# Changes to a nanobody against Tim50

The target was the FCP1 homology domain of mitochondrial import inner membrane translocase subunit Tim50 from Dictyostelium discoideum.

Target sequence: PGGKKYTLVIDIDALTEITKTSKYPTLYKRAGLDFFLDHLRKDYEIYLYFNGNIPQNKYEQLQFKIDTNGKYFTGLLYPETGIKERNQFSKKIEMLDRDPSKVIFIDAASPYDHPNVINIGKFKSNSKDKLLIELLPVLESF

Starting nanobody (VHH), numbered sequentially: QVQLQESGGGLVQAGGSLRLSCTTSGFTFRLLYISWFRQAPGEEREFVGEILVRDGSTRYADSVKGRFTISRDNAKNTFYLQMNSLKTEDTAVYYCARLVLFTSDRENPEYYDPWGQGTQVTVSS

Structure prediction before any mutation:
Amino acid sequence: PGGKKYTLVIDIDALTEITKTSKYPTLYKRAGLDFFLDHLRKDYEIYLYFNGNIPQNKYEQLQFKIDTNGKYFTGLLYPETGIKERNQFSKKIEMLDRDPSKVIFIDAASPYDHPNVINIGKFKSNSKDKLLIELLPVLESF
Amino acid sequence: QVQLQESGGGLVQAGGSLRLSCTTSGFTFRLLYISWFRQAPGEEREFVGEILVRDGSTRYADSVKGRFTISRDNAKNTFYLQMNSLKTEDTAVYYCARLVLFTSDRENPEYYDPWGQGTQVTVSS
Repeated sequence: PGGKKYTLVIDIDALTEITKTSKYPTLYKRAGLDFFLDHLRKDYEIYLYFNGNIPQNKYEQLQFKIDTNGKYFTGLLYPETGIKERNQFSKKIEMLDRDPSKVIFIDAASPYDHPNVINIGKFKSNSKDKLLIELLPVLESF
Repeated sequence: QVQLQESGGGLVQAGGSLRLSCTTSGFTFRLLYISWFRQAPGEEREFVGEILVRDGSTRYADSVKGRFTISRDNAKNTFYLQMNSLKTEDTAVYYCARLVLFTSDRENPEYYDPWGQGTQVTVSS
């Protein structure tokens, strides 16, 4: 009876950076990440997308570091073998069997071939930008 | 394959009005922003205004605020720049461009691609 749930697919590199320069790598969160996810989960199912640069054996550990209580993410997504990165979003819409007009991909390095992709840039841990918070009104007007 | 094409430029007397069009092809209107810039000879491209495609909200440079209006027509993939009360200092080539990086620094031309070819607006006294 209510409206349909919207879907966000978010590249992990838009949300976090994992440092590789220390003996004990650290995951840094983009400013406002927890507020962003907690706010949007009310109306969005949220999938965390692991791009091809993330080793598969780290997916669940990284999900746990971002979403310790398992309340943000509906699931995890990763690149389909044999599919170019620019086509991964379209493939994920097909696999999820969702209305394409209600699926948005938040990306760090998009080839820009799908109308519902928002490139917010790859997060670098020395940045203090507020772009996740600034994106909220755009996603709420969806 | 994404293309933008400006049209509607020309010679107009100070105090007059002109409407520019930006016709888009090769993409849909679900991108965040379409913006207008202008460039006078020997100068860098200057931000004129932006429209958020999803809800139609707009923002303008101080130099044109109150005189220029950006709008869109979803059925035709076309964006408009209505310019009223034109001044000689508004003389420039006008461009429309698509934002490719969501950022707070949207007046920086580096974050736009593609650009149209431009349309000349000349305001005579």

All structures and effects on binding described here were computed predictions, not measurements.

## Step 1: F to Y at position 102

Changing F to Y at position 102, in the binder's CDR3, was predicted to impair binding. F102 had rested against target I118, I120, L131, E134, L135 and V138, with a backbone hydrogen bond to N119. Tyrosine's hydroxyl may have suited this mostly nonpolar patch poorly, but the variant could not be placed reliably.

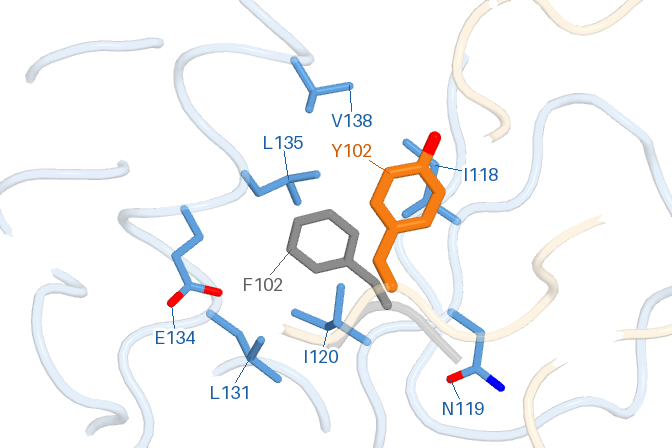
F to Y at position 102, with the old side chain gray, the new one orange, and target residues including I118, I120 and L135 blue. In every panel, a dashed line is a polar contact in that particular model; the description keeps to bonds found in a majority of the models.

## Step 2: L to S at position 101

With L changed to S at position 101, also in CDR3, the design was expected to be a weaker binder. L101 had lain against target N119 and I120. Small, polar serine probably offered less packing surface, although the modelled complex was too uncertain to show this.

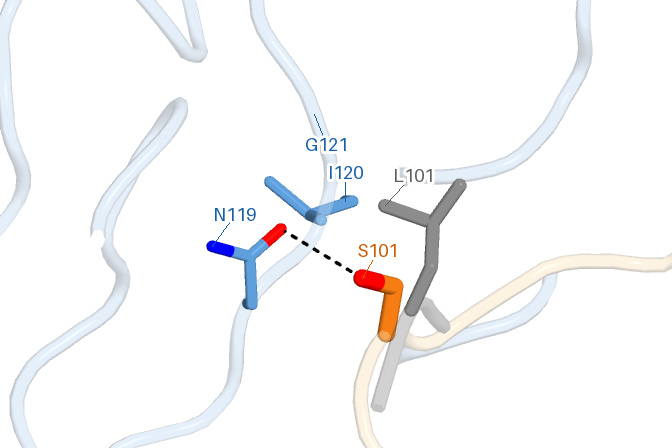
L to S at position 101, beside target N119, I120 and G121.

## Step 3: F to H at position 102

The change from F to H at position 102 left the design far less likely to bind, by the model. No dependable binding arrangement emerged. Histidine, like tyrosine, is more polar than phenylalanine, which suggested that the patch around target I120 and L135 preferred a nonpolar ring.

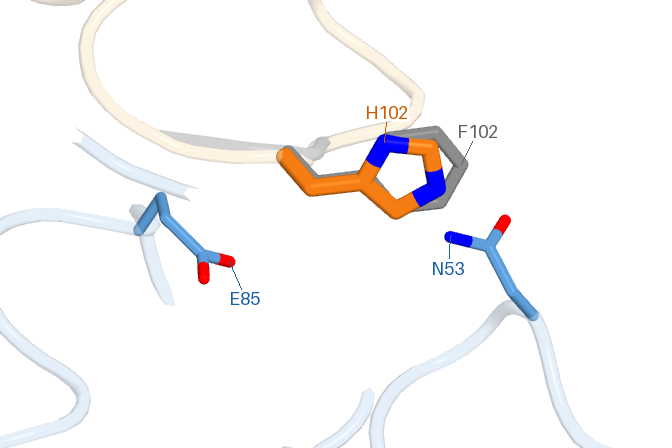
F to H at position 102, with target N53 and E85 and the old binder overlaid on the new pose.

## Step 4: L to I at position 101

After the change from L to I at position 101, the nanobody was predicted to bind more weakly. Isoleucine is also hydrophobic but branches nearer the backbone. Its placement was unresolved, so whether it kept leucine's contacts with target N119 and I120 was unknown. The starting design remained the baseline.

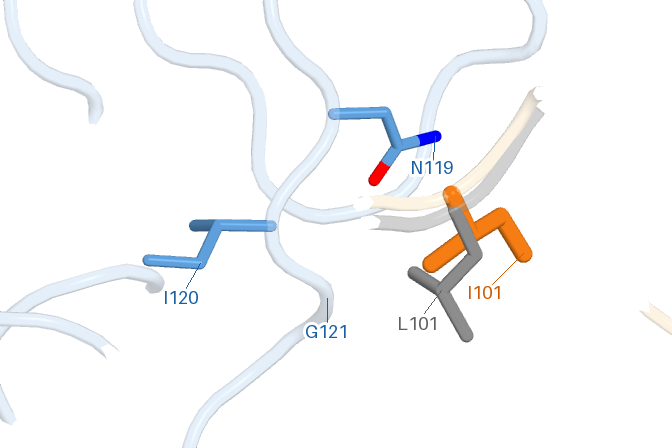
L to I at position 101, beside target N119, I120 and G121.

## Step 5: R to N at position 30 and V to R at position 100

Together, R to N at position 30 in CDR1 and V to R at position 100 in CDR3 were predicted to improve binding, and both entered the baseline. Binder R30 had hydrogen-bonded to target N116. N30 instead bonded to target D113 and the backbone of H114, and met P115 through both packing and a backbone hydrogen bond. Position 100 only grazed target N119 before and after.

The binder also shifted, so that its T28 bonded to the backbone of target P115 and its F29 reached target S101 and I104. The richer CDR1 contacts were a plausible cause, but neither change was tested alone.

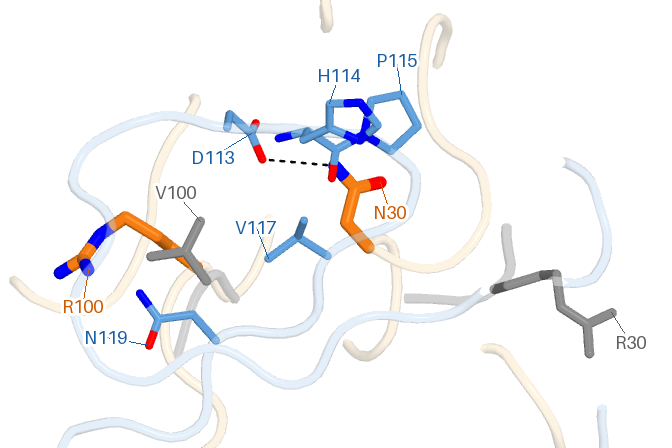
R to N at position 30 and V to R at position 100, with target D113, H114, P115 and N119 and the old binder overlaid on the new pose.

## Step 6: L to M at position 101

Changing L to M at position 101 probably made the design less likely to bind, by the model, and leucine stayed. The flexible methionine kept contact with target N119 but exchanged I120 for G121. Binder N30 also lost its hydrogen bonds to target D113 and H114, so any cost may have arisen partly in CDR1.

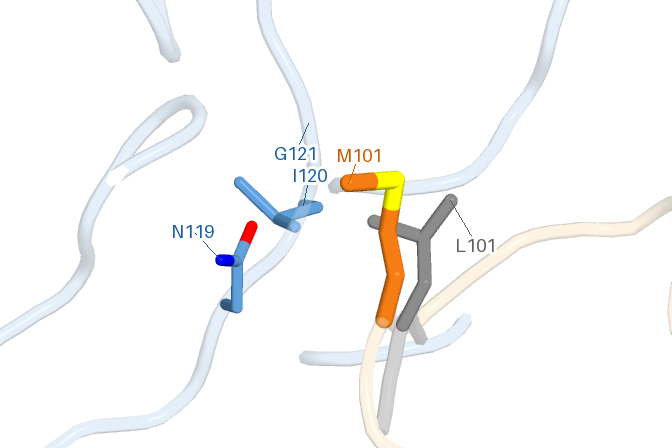
L to M at position 101, beside target N119, I120 and G121.

## Step 7: L to I at position 101

On the current baseline, L to I at position 101 gave a design predicted to bind far more tightly, and the change was kept. Where leucine had touched target N119 and I120, isoleucine packed against A109. Binder F102 added a backbone hydrogen bond with target G121 and binder R54 met S141, although N30 lost its bond to target D113.

Branching near the backbone may have helped CDR3 align with the target's main chain. The same change had been unfavorable in step 4, so its value evidently depended on one or both changes from step 5.

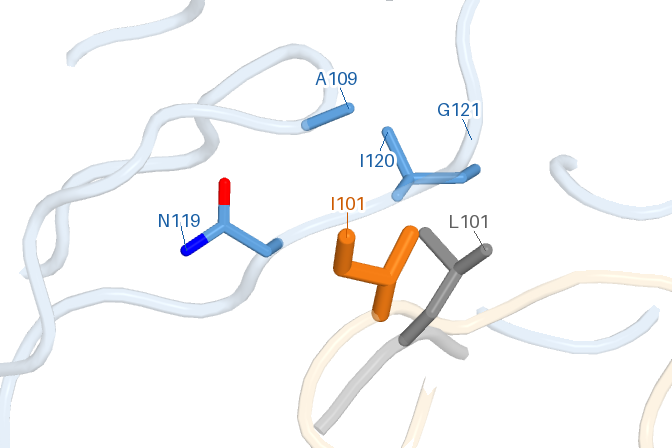
L to I at position 101, with target A109, N119, I120 and G121.

## Step 8: R to K at position 100

With R changed to K at position 100, the design was expected to be a far weaker binder. In the baseline, R100 had hydrogen-bonded to the backbone of target S110 and lain against target D113. Lysine bonded to the P111 backbone instead.

Binder N30 regained its bond to target D113, I101 reached target N119, and binder D113 no longer sat near the like-charged target D113, but these did not compensate. Since lysine kept the positive charge, arginine's reach and flat guanidinium group probably mattered.

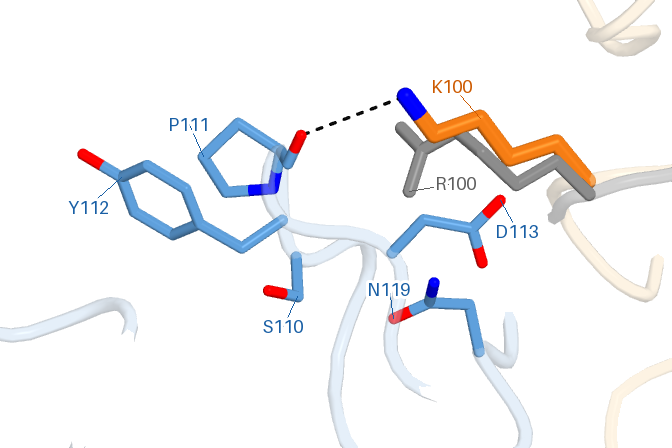
R to K at position 100, near target S110, P111 and D113.

## Step 9: N to R at position 30 and F to L at position 102

Combining N to R at position 30 with F to L at position 102 was predicted to impair binding severely. N30 had held target H114 and P115, while F102 had covered target I120, L131, E134 and L135. Both sites may have suffered, but the model gave no trustworthy complex, and the two effects could not be separated.

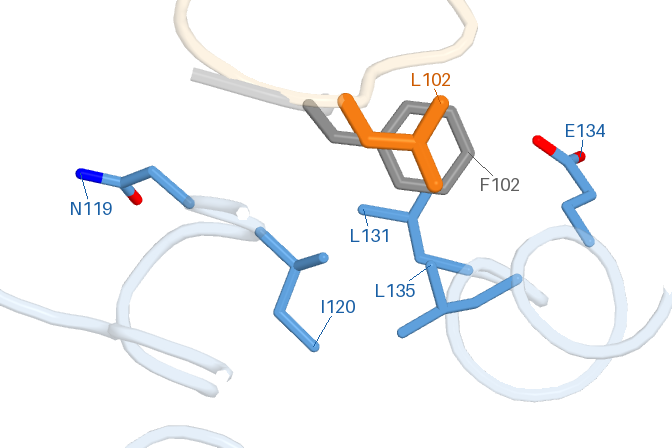
F to L at position 102, with target N119, I120, L131, E134 and L135.

## Step 10: N to I at position 30

The change from N to I at position 30 made the design far less likely to bind, by the model. Isoleucine packed against target P115, N116 and I118 but lacked asparagine's hydrogen bonds to H114 and P115. The binder moved, and its T28 and F29 also lost their bonds to the P115 backbone. New packing by binder Q1, F27 and L32 apparently could not replace this polar network.

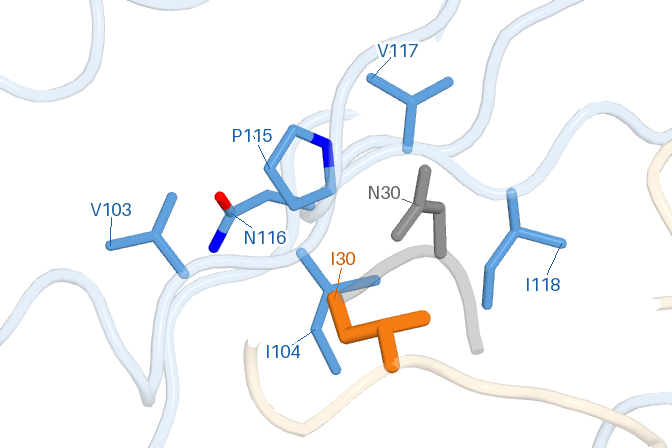
N to I at position 30, with target P115, N116 and I118 and the old binder overlaid on the new pose.

## Step 11: T to G at position 28

With T changed to G at position 28 in CDR1, the design was expected to be a stronger binder, and it became the baseline. Threonine had packed against target P115 and bonded to its backbone, whereas glycine only brushed it. Binder N30, however, recovered its hydrogen bond to target D113 and gained packing against H114. Glycine's small size or backbone freedom may have let the loop settle better.

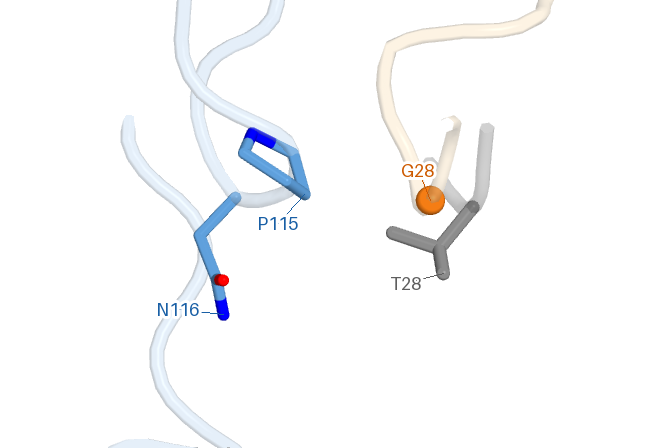
T to G at position 28, beside target P115 and N116.

## Step 12: F to W at position 29 and F to V at position 102

The design carrying F to W at position 29 and F to V at position 102 was predicted to bind more weakly. The bulkier W29 retained target I104 and N116 and added I118, but lost Y6 and F142. The smaller V102 retained target I120 but no longer reached the helix residues L131, E134 and L135.

Both positions kept their backbone hydrogen bonds, and binder R54 gained bonds to the backbone of target V138 and S141. Lost side-chain packing was therefore the likely cost, though neither change could be singled out.

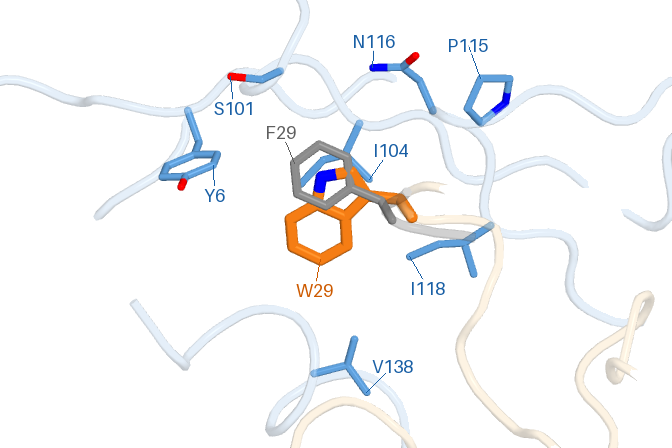
F to W at position 29, among target Y6, I104, P115, N116 and I118.

## Step 13: T to K at position 103

Changing T to K at position 103 in CDR3 was predicted to impair binding greatly. Threonine had made only glancing contact with target L131, while lysine brought a positive charge near the target's R30. Repulsion may have disturbed the loop, since binder I101 left target A109 and F102 lost its backbone bond with G121. New hydrogen bonds from binder R100 and S104, to target P111 and E134 respectively, did not make up the difference.

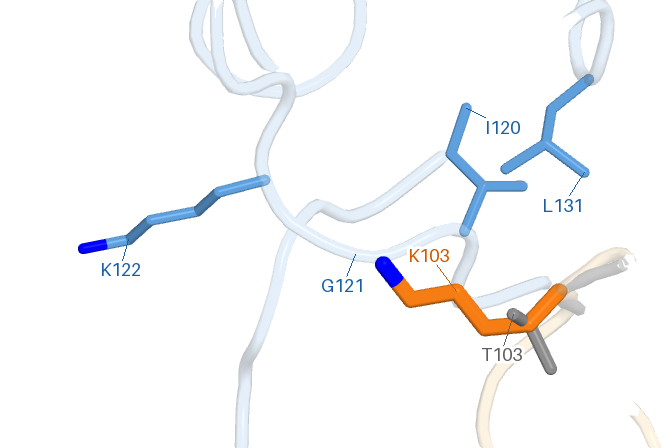
T to K at position 103, with target I120, G121, K122 and L131.

## Step 14: N to Q at position 30

After the change from N to Q at position 30, the nanobody was predicted to bind far more weakly. The longer amide preserved the contacts with target H114 and P115 but lost the bond to target D113, a loss that step 7 had tolerated. Although binder Q1, F27 and F29 gained packing, I101 lost target A109 and F102 lost its bond with G121. The extra length may thus have unsettled CDR3 from across the interface.

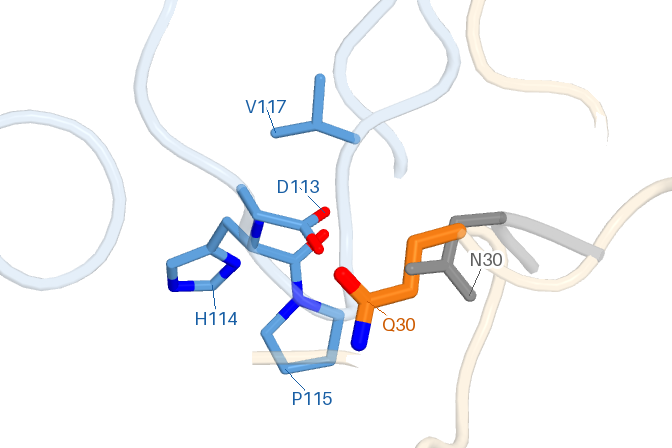
N to Q at position 30, beside target D113, H114, P115 and V117.

## Final design: changes at positions 28, 30, 100 and 101

The best design was the baseline from step 11, predicted to bind far more tightly than the start and modelled with a confident interface. It carried T to G at position 28, R to N at 30, V to R at 100 and L to I at 101.

Final sequence: QVQLQESGGGLVQAGGSLRLSCTTSGFGFNLLYISWFRQAPGEEREFVGEILVRDGSTRYADSVKGRFTISRDNAKNTFYLQMNSLKTEDTAVYYCARLRIFTSDRENPEYYDPWGQGTQVTVSS

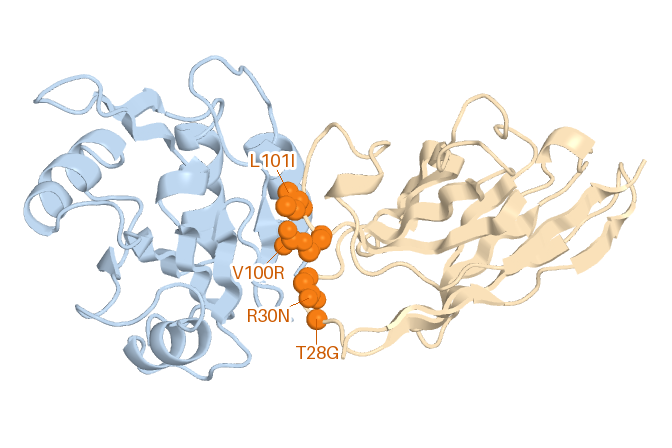
The whole final complex, with the target pale blue, the binder pale orange and the side chains that differ from the start as orange spheres.

## What the predictions favored

The predictions favored a phenylalanine on each of two largely hydrophobic patches. Binder F102 covered target I120 and the helix bearing L131 and L135, while its backbone paired with N119 and G121. Binder F29 lay against target Y6, I104 and F142, though its only replacement came in a paired change.

Along the target loop from A109 to P115, the model preferred a short amide at binder position 30, glycine at 28, arginine at 100 and, once N30 and R100 were present, isoleucine at 101. Binder L32 on target I118, R54 on V138 and a salt bridge from R98 to target D113 also formed part of the interface but were never varied.

The predictions argued against polar rings at 102, lysine at 103 near target R30, and a hydrophobic or longer side chain at 30. Smaller residues at 102 also fared poorly, though only in paired changes. Even R to K at 100 and N to Q at 30 were costly, suggesting that this target needed the right side-chain length and shape as well as suitable chemistry.